Designing a minibinder against Steinernema cysteine-rich protein 1

The starting design is a helical minibinder of 91 residues, set against cysteine-rich protein 1 from Steinernema, of which the sequence here may be a single domain.

Target: MPDCARCKQKVYYAERVLKLGKDWHRHCLRCTNDYCNDDLTSGNLAEHKGQPYCTRCHRAMFGPKPYSRSQSTDEVIRPQAATTN

Starting design: GPDFRRFMEEAKKLSKSELRRKYQEAMAALKHPEKLSDDEIARAIVIAYYQVMGYADSPEEAFEDLFHMFKNDPRLRRIVRELRDFVRANN

The two are predicted to dock like this:
């Protein structure tokens, strides 16, 4: 049974979200910027050094990424965003 | 209040690489705003403004990003608002 990438506690099936090649509790998949802390389970997210960010914080903190195929399409109809990096 | 004019003039003189370096330092310092004076926070926020202006289409868009980035800290949010009001009054 996997451990959450954020809190390191066991993740039960009903709470499990797969993002960034890792397992998360739904409530643990949040923007790493502590002054934002937005829930990332229902929108696009970006990654910096293995940590999740909302796309707005990622752009503001680390600059625009090269145009990316996957970030623009996954938000529309799914609660979990797909990202790579 | 903070001397935004002076801080903006200092930030305008930075090269792109110097601005990026100072921005990383500013964001690290802002993780512990209780250790900073309002002037130190304002200087950091001015640096962040010019960094974000490198991507933004307008000052208004840059302030939207800054306000979002600090939305859960009332003191940081207040100083962002003060800078926005200063920029609006001088444009």
């Amino acid at each position: 049974m996997p451990d959450c990438a954020r809190c390191k506690q066991k993740v039960y099936y009903a709470e499990r979200v797969l993002k960034l090649g890792k397992d998360w509790h739904r409530h643990c998949l949040r923007c790493t910027n502590d002054y934002c802390n937005d829930d990332l389970t229902s929108g696009n997210l970006a990654e910096h050094k293995g940590q999740p960010y909302c796309t707005r914080c990622h752009r503001a903190m680390f600059g625009p990424k090269p145009y990316s195929r996957s970030q623009s399409t996954d938000e529309v109809i799914r609660p979990q965003a797909a990202t790579t990096n | 209040g903070p001397d935004f004019r002076r801080f903006m003039e200092e930030a305008k003189k930075l090269s792109k690489s110097e601005l990026r370096r100072k921005y990383q330092e500013a964001m690290a310092a802002l993780k512990h705003p209780e250790k900073l004076s309002d002037d130190e926070i304002a200087r950091a926020i001015v640096i962040a403004y010019y960094q974000v202006m490198g991507y933004a289409d307008s000052p208004e868009e840059a302030f939207e990003d800054l306000f979002h980035m600090f939305k859960n800290d009332p003191r940081l949010r207040r100083i962002v608002r003060e800078l926005r009001d200063f920029v609006r009054a001088n444009n």

The binder lies across two neighboring patches. Its L30, K31, P33, F70, K71, N72, D73 and L76 surround Y35, on a target loop. Its Y23, Y55, D65, H68 and M69 meet the target's short helix, R56 to F62, and the loops beside it. All structures and binding outcomes here come from computation, and none is measured. Each variant is built on the best design so far, the incumbent, and compared with it.

1. Q: What happens with Y55D in the binder's third helix and D65S in its fourth? A: The variant ranks worse. In the incumbent, Y55 rests on target G63 and P64, and D65 forms salt bridges with target R56 and R59. With both the ring and that charge gone, the binder has no reliable placement, and either edit could be responsible.

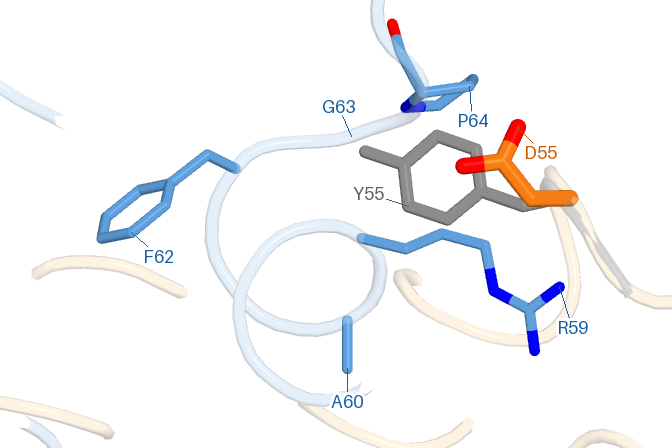
Y55D near target F62, G63 and P64, with the old side chain in gray, the new one in orange and target residues in blue. In every panel, a dashed line is a polar contact in that particular model; the text goes by what most predictions agree on, which may be fewer bonds.

2. Q: How do S17E and Y23F, both in the second helix, fare? A: Predicted binding is about the same, so neither is kept. Position 17 makes no lasting contact with either side chain. F23 still leans on target M61 but lacks the hydroxyl that hydrogen bonds to the backbone of target A60.

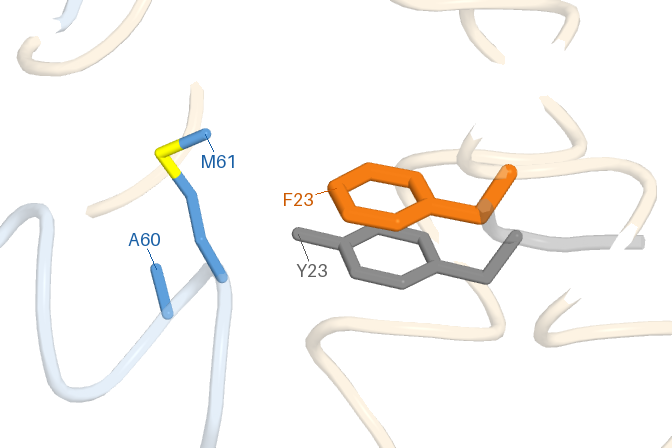
Y23F beside target A60 and M61.

3. Q: And Y23F by itself? A: It ranks about level, and the incumbent stays. Again the ring holds its place against target M61 while the bond to A60 disappears, which suggests that the hydroxyl adds little here.

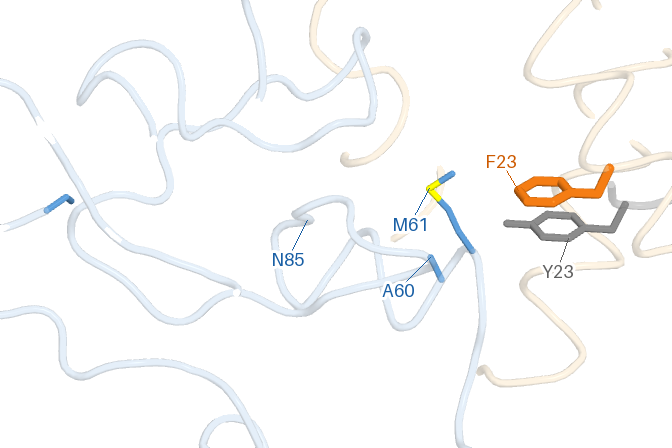
Y23F with target A60, M61 and N85.

4. Q: What about K31I in the second helix, with K71N in the loop after the fourth? A: This variant is predicted to bind worse. Both lysines hydrogen bond to target Y35 through their backbones, and K71 also lies against target C36 and pairs with D38. The variant finds no dependable fit. Asparagine cannot make that salt bridge, though K31I may contribute too.

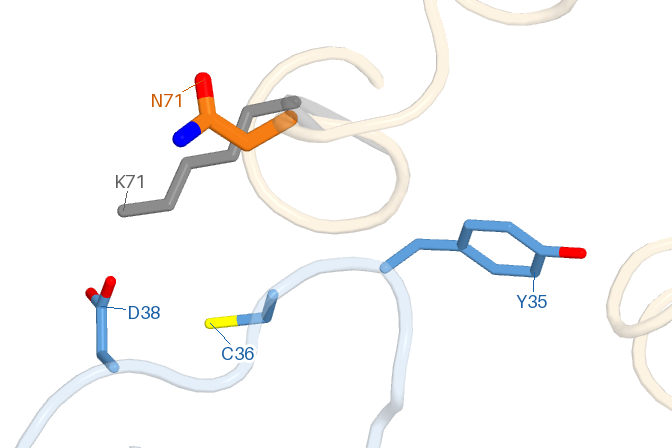
K71N near target Y35, C36 and D38.

5. Q: What does K71I do alone? A: It ranks worse, and its position on the target is uncertain. Isoleucine offers a nonpolar surface for target C36 but no charge for D38, and its branched shape may strain the binder's loop.

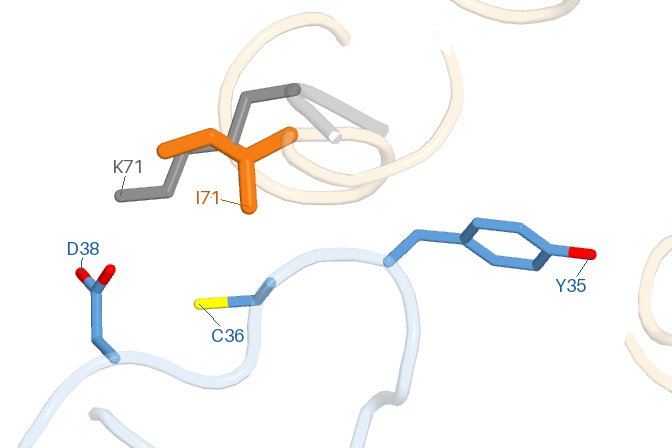
K71I near target Y35, C36 and D38.

6. Q: How does D65E compare? A: Worse binding is predicted, with no clear docking position. Glutamate keeps the negative charge that pairs with target R56 and R59 but is one carbon longer. Charge alone is evidently not enough, and the extra length may fit poorly.

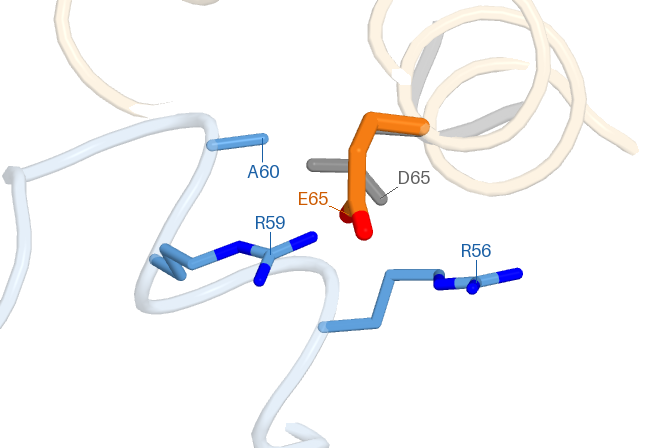
D65E near target R56, R59 and A60.

7. Q: What comes of D73S, in the loop after the fourth helix? A: The variant ranks better and becomes the incumbent. Aspartate and serine both sit against target Y35, so the contacts do not explain the gain. A small neutral group may be easier than a charged one to shelter beside that ring.

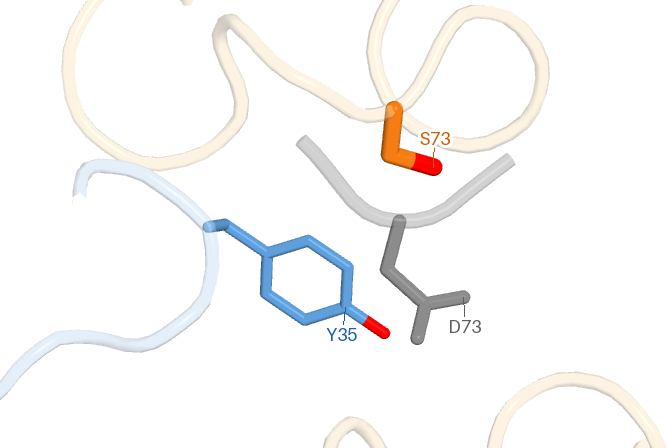
D73S beside target Y35.

8. Q: With S73 in place, what does Y55E do? A: It is predicted to bind worse. The incumbent's Y55 covers target F62, G63 and P64, whereas the variant has no trustworthy placement. A flexible, charged side chain is probably a poor substitute for a flat ring on this largely nonpolar stretch.

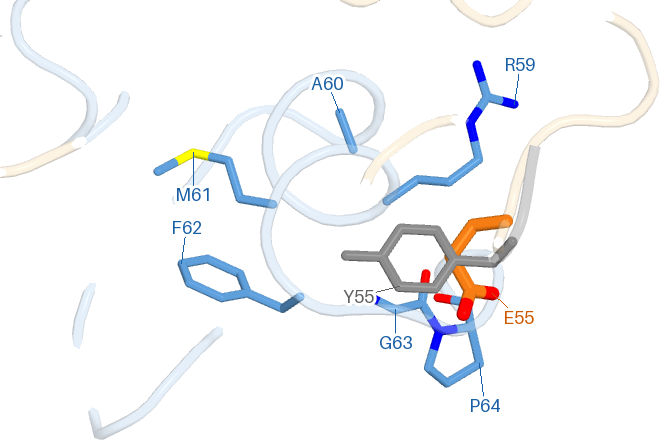
Y55E with target F62, G63 and P64.

9. Q: How do M69I, in the fourth helix, and K71R work together? A: The pair ranks worse, and no convincing complex emerges. Binder M69 lies against target A60 and M61, with a backbone hydrogen bond to N33, while K71 meets target C36 and D38. Isoleucine keeps the nonpolar character and arginine the charge, so shape may be the trouble at either site.

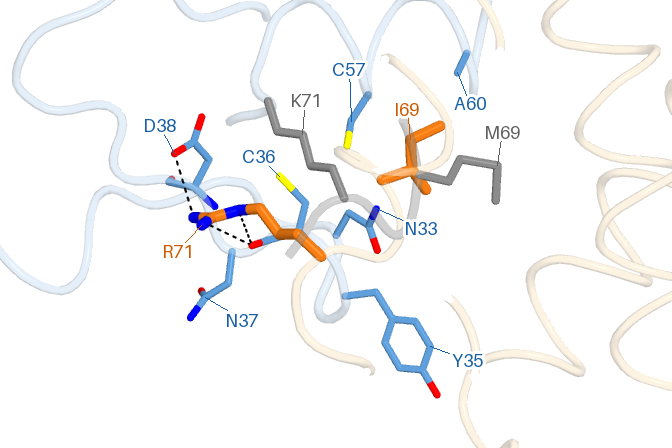
M69I and K71R with target N33, C36, D38 and A60.

10. Q: What follows from N72S in the loop and L76K in the fifth helix? A: Predicted binding is far worse. Binder N72 hydrogen bonds to the backbone of target Y35 and C36, and both it and L76 press against Y35. The variant cannot be placed with confidence. Serine may fall short of those bonds, or lysine may put an unwelcome charge by the ring.

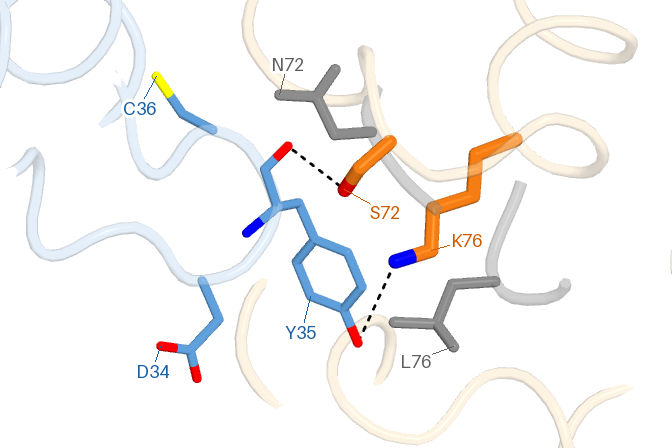
N72S and L76K with target D34, Y35 and C36.

11. Q: What is the effect of F70M, in the fourth helix? A: The variant ranks worse. Binder F70 nestles against target Y35, and with methionine the docking becomes doubtful. Both are nonpolar, so the rigid aromatic shape seems to matter, whether for meeting Y35 or for supporting the binder's own fold.

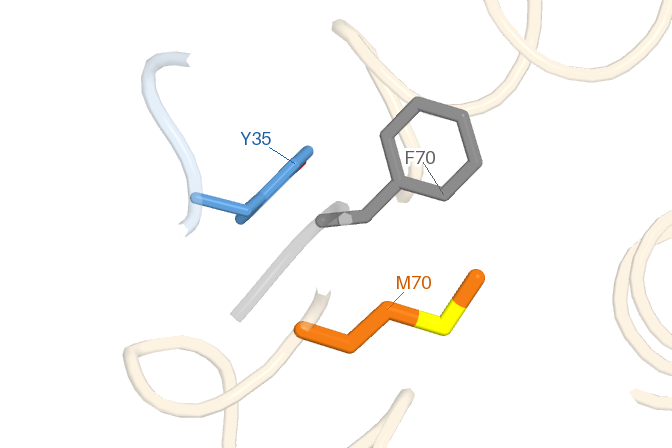
F70M beside target Y35.

12. Q: Where does N72D land? A: It ranks worse than the incumbent. D72 keeps the backbone-to-backbone bond with target Y35 and still touches that residue, but the further bonds to the backbone of Y35 and C36 vanish. Binder D65 also loses touch with target A60. Asparagine's amide can donate hydrogen bonds and a charged aspartate cannot, a likely reason for the drop.

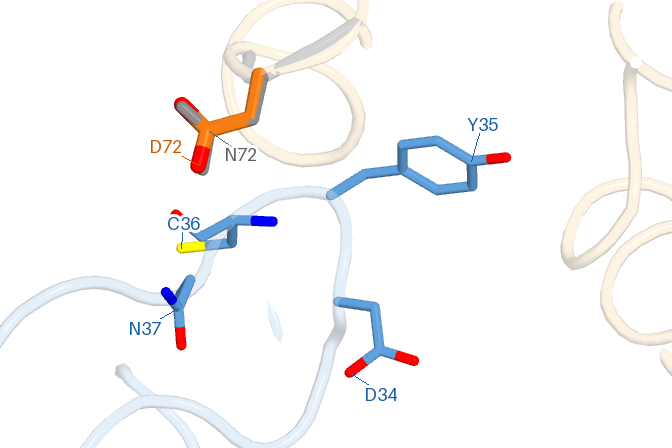
N72D with target D34, Y35 and C36.

13. Q: And M69F together with N72D? A: The variant is predicted to bind far worse, with no credible placement. Besides removing the amide at 72, it puts a stiff ring where a pliable methionine meets target A60 and M61. The fall exceeds that of N72D alone, hinting that F69 adds a cost, although it is never tried separately.

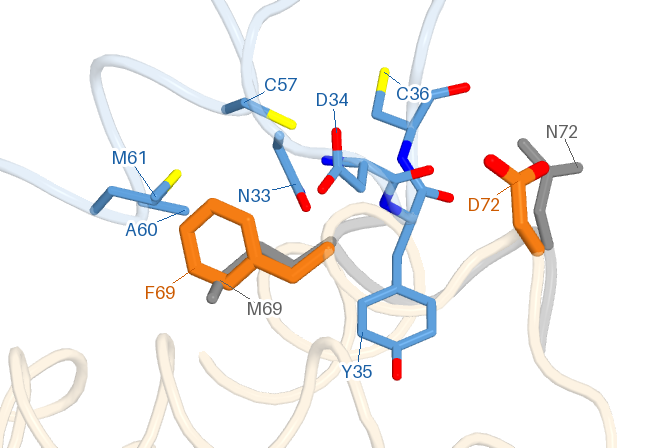
M69F and N72D near target Y35, C36, A60 and M61.

14. Q: What does H68F, in the fourth helix, bring? A: Better binding is predicted, and this is the new incumbent. H68 touches target C36, C54 and R56, while F68 lies against C54, R56 and C57. A less polar ring plausibly suits these cysteines and the arginine's carbon chain. Nearby, binder Y23 trades its packing against target M61 for a bond to that residue's backbone. Binder Y55 also bonds there and gains packing against A60, while binder E64 loses a salt bridge to target R56.

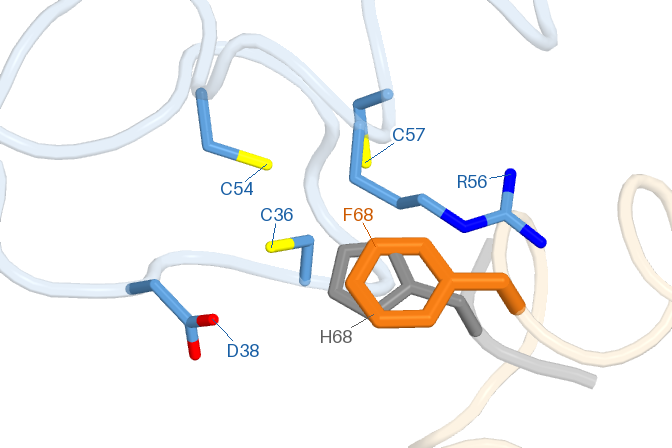
H68F with target C36, C54, R56 and C57.

15. Q: How does F68V do at the same position? A: It ranks far worse, leaving the binder without a settled position. Valine is nonpolar too, but is probably too short to span target C54, R56 and C57. Both histidine and phenylalanine offer a ring with more reach.

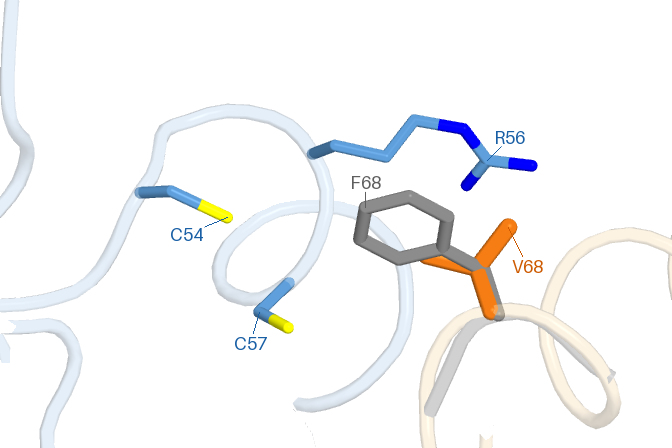
F68V near target C54, R56 and C57.

16. Q: What happens with Y55I? A: The prediction is for far worse binding. By now Y55 hydrogen bonds to the backbone of target A60 and M61 and spreads over A60, F62, G63 and P64. Isoleucine has neither the hydroxyl nor the broad face, and yields no reliable complex. Nonpolar character alone appears insufficient.

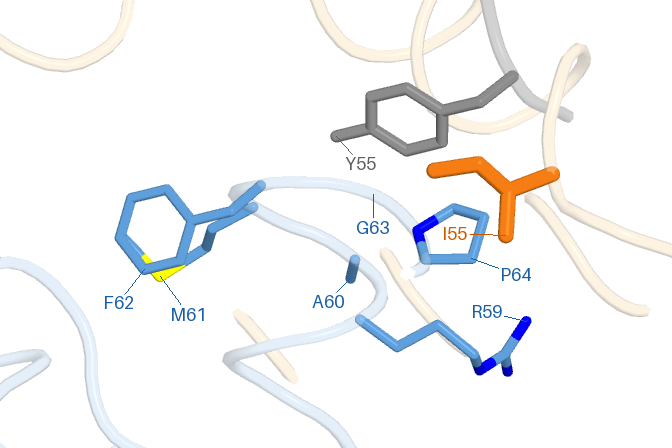
Y55I with target A60, M61, F62, G63 and P64.

17. Q: What about K31R? A: The variant ranks far worse. The incumbent's K31 only grazes target D34 and Y35. R31 forms a salt bridge with D34, but the binder shifts on the target. The new pairing may come at the expense of the wider fit, so an added contact need not be a gain.

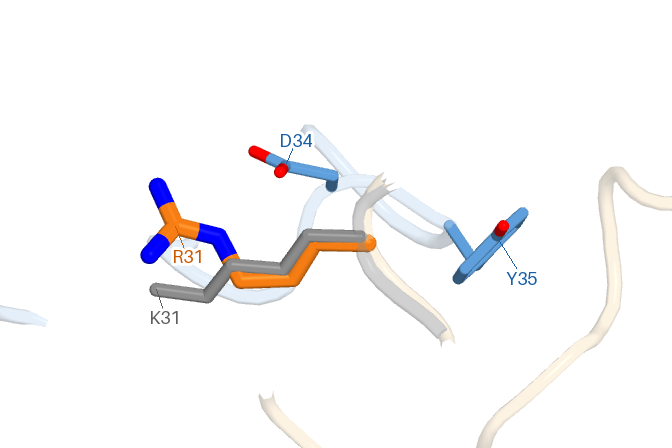
K31R with target D34 and Y35.

18. Q: How do Y23F and D65N fare together? A: The variant is predicted to bind better, and both edits join the incumbent. F23 gives up the bond to target M61's backbone and rests against M61 and F62. N65 loses the salt bridge with target R56 but stays against A60. Binder Q51 now bonds to M61's backbone, Y55 exchanges its A60 contacts and M61 bond for packing against M61, and F68 reaches target C36. Y23F makes little difference in the starting design, but the surroundings have changed, so neither edit can take sole credit.

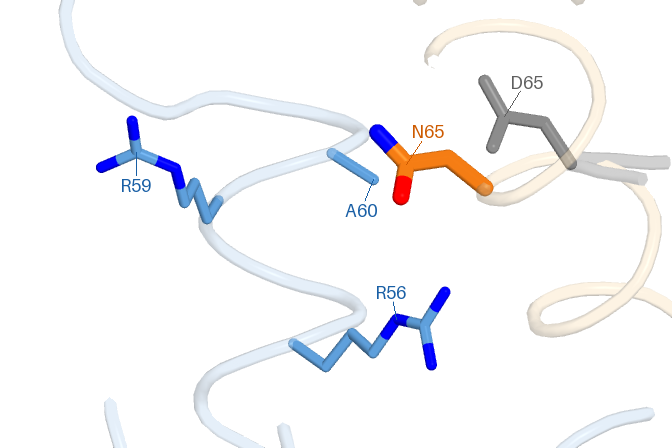
D65N with target R56, R59 and A60.

19. Q: What does D3E, near the binder's amino terminus, do? A: It ranks about the same and is not kept. Neither side chain makes a persistent contact with the target, so little change is unsurprising.

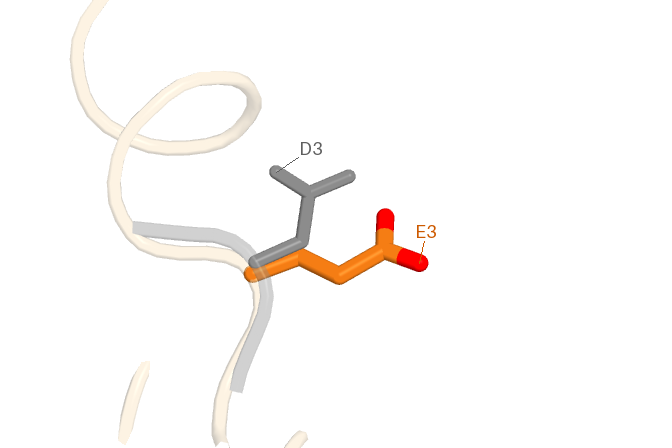
D3E, with no target residue close enough to be drawn.

The best design overall is variant 18, carrying Y23F, D65N, H68F and D73S. It ranks far better than the start, and its interface is predicted with confidence.

Final design: GPDFRRFMEEAKKLSKSELRRKFQEAMAALKHPEKLSDDEIARAIVIAYYQVMGYADSPEEAFENLFFMFKNSPRLRRIVRELRDFVRANN

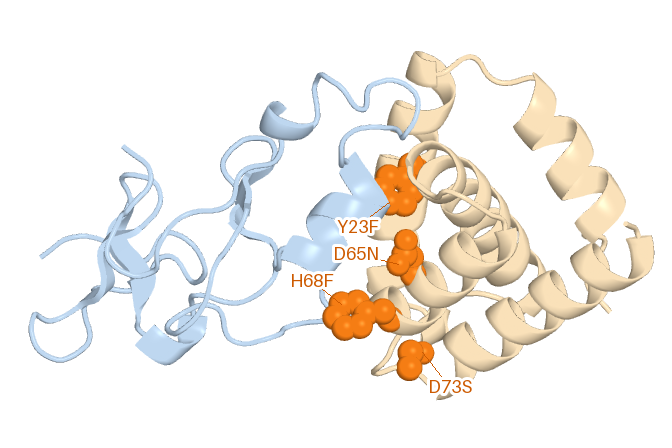
The final complex, with the target in pale blue, the binder in pale orange and the side chains that differ from the start as orange spheres.

Around target Y35, the predictions favor a close-fitting collar of binder residues: aromatic F70, the hydrogen-bonding amide of N72 and small, neutral S73. Lysine is the preferred residue tried at 71, where it reaches target C36 and D38. Binder L30 and L76 complete the collar, though neither is edited alone.

Along the target's helix and the loop after it, the predictions favor rings. Binder F68 covers the target's cysteines and R56, Y55 spreads from target M61 to K65, and F23 meets target M61 and F62, although tyrosine also serves at 23. Binder M69 and Q51 contact M61 as well. At 65, a short side chain beside target A60 seems suitable, and the best design does without a salt bridge there.

The predictions disfavor replacing the rings at binder positions 55, 68 and 70 with the non-aromatic residues tried, whether charged or nonpolar. They also disfavor the conservative-looking D65E, N72D and K31R, which suggests that this target wants exact shape and well-placed backbone hydrogen bonds more than extra charge pairs.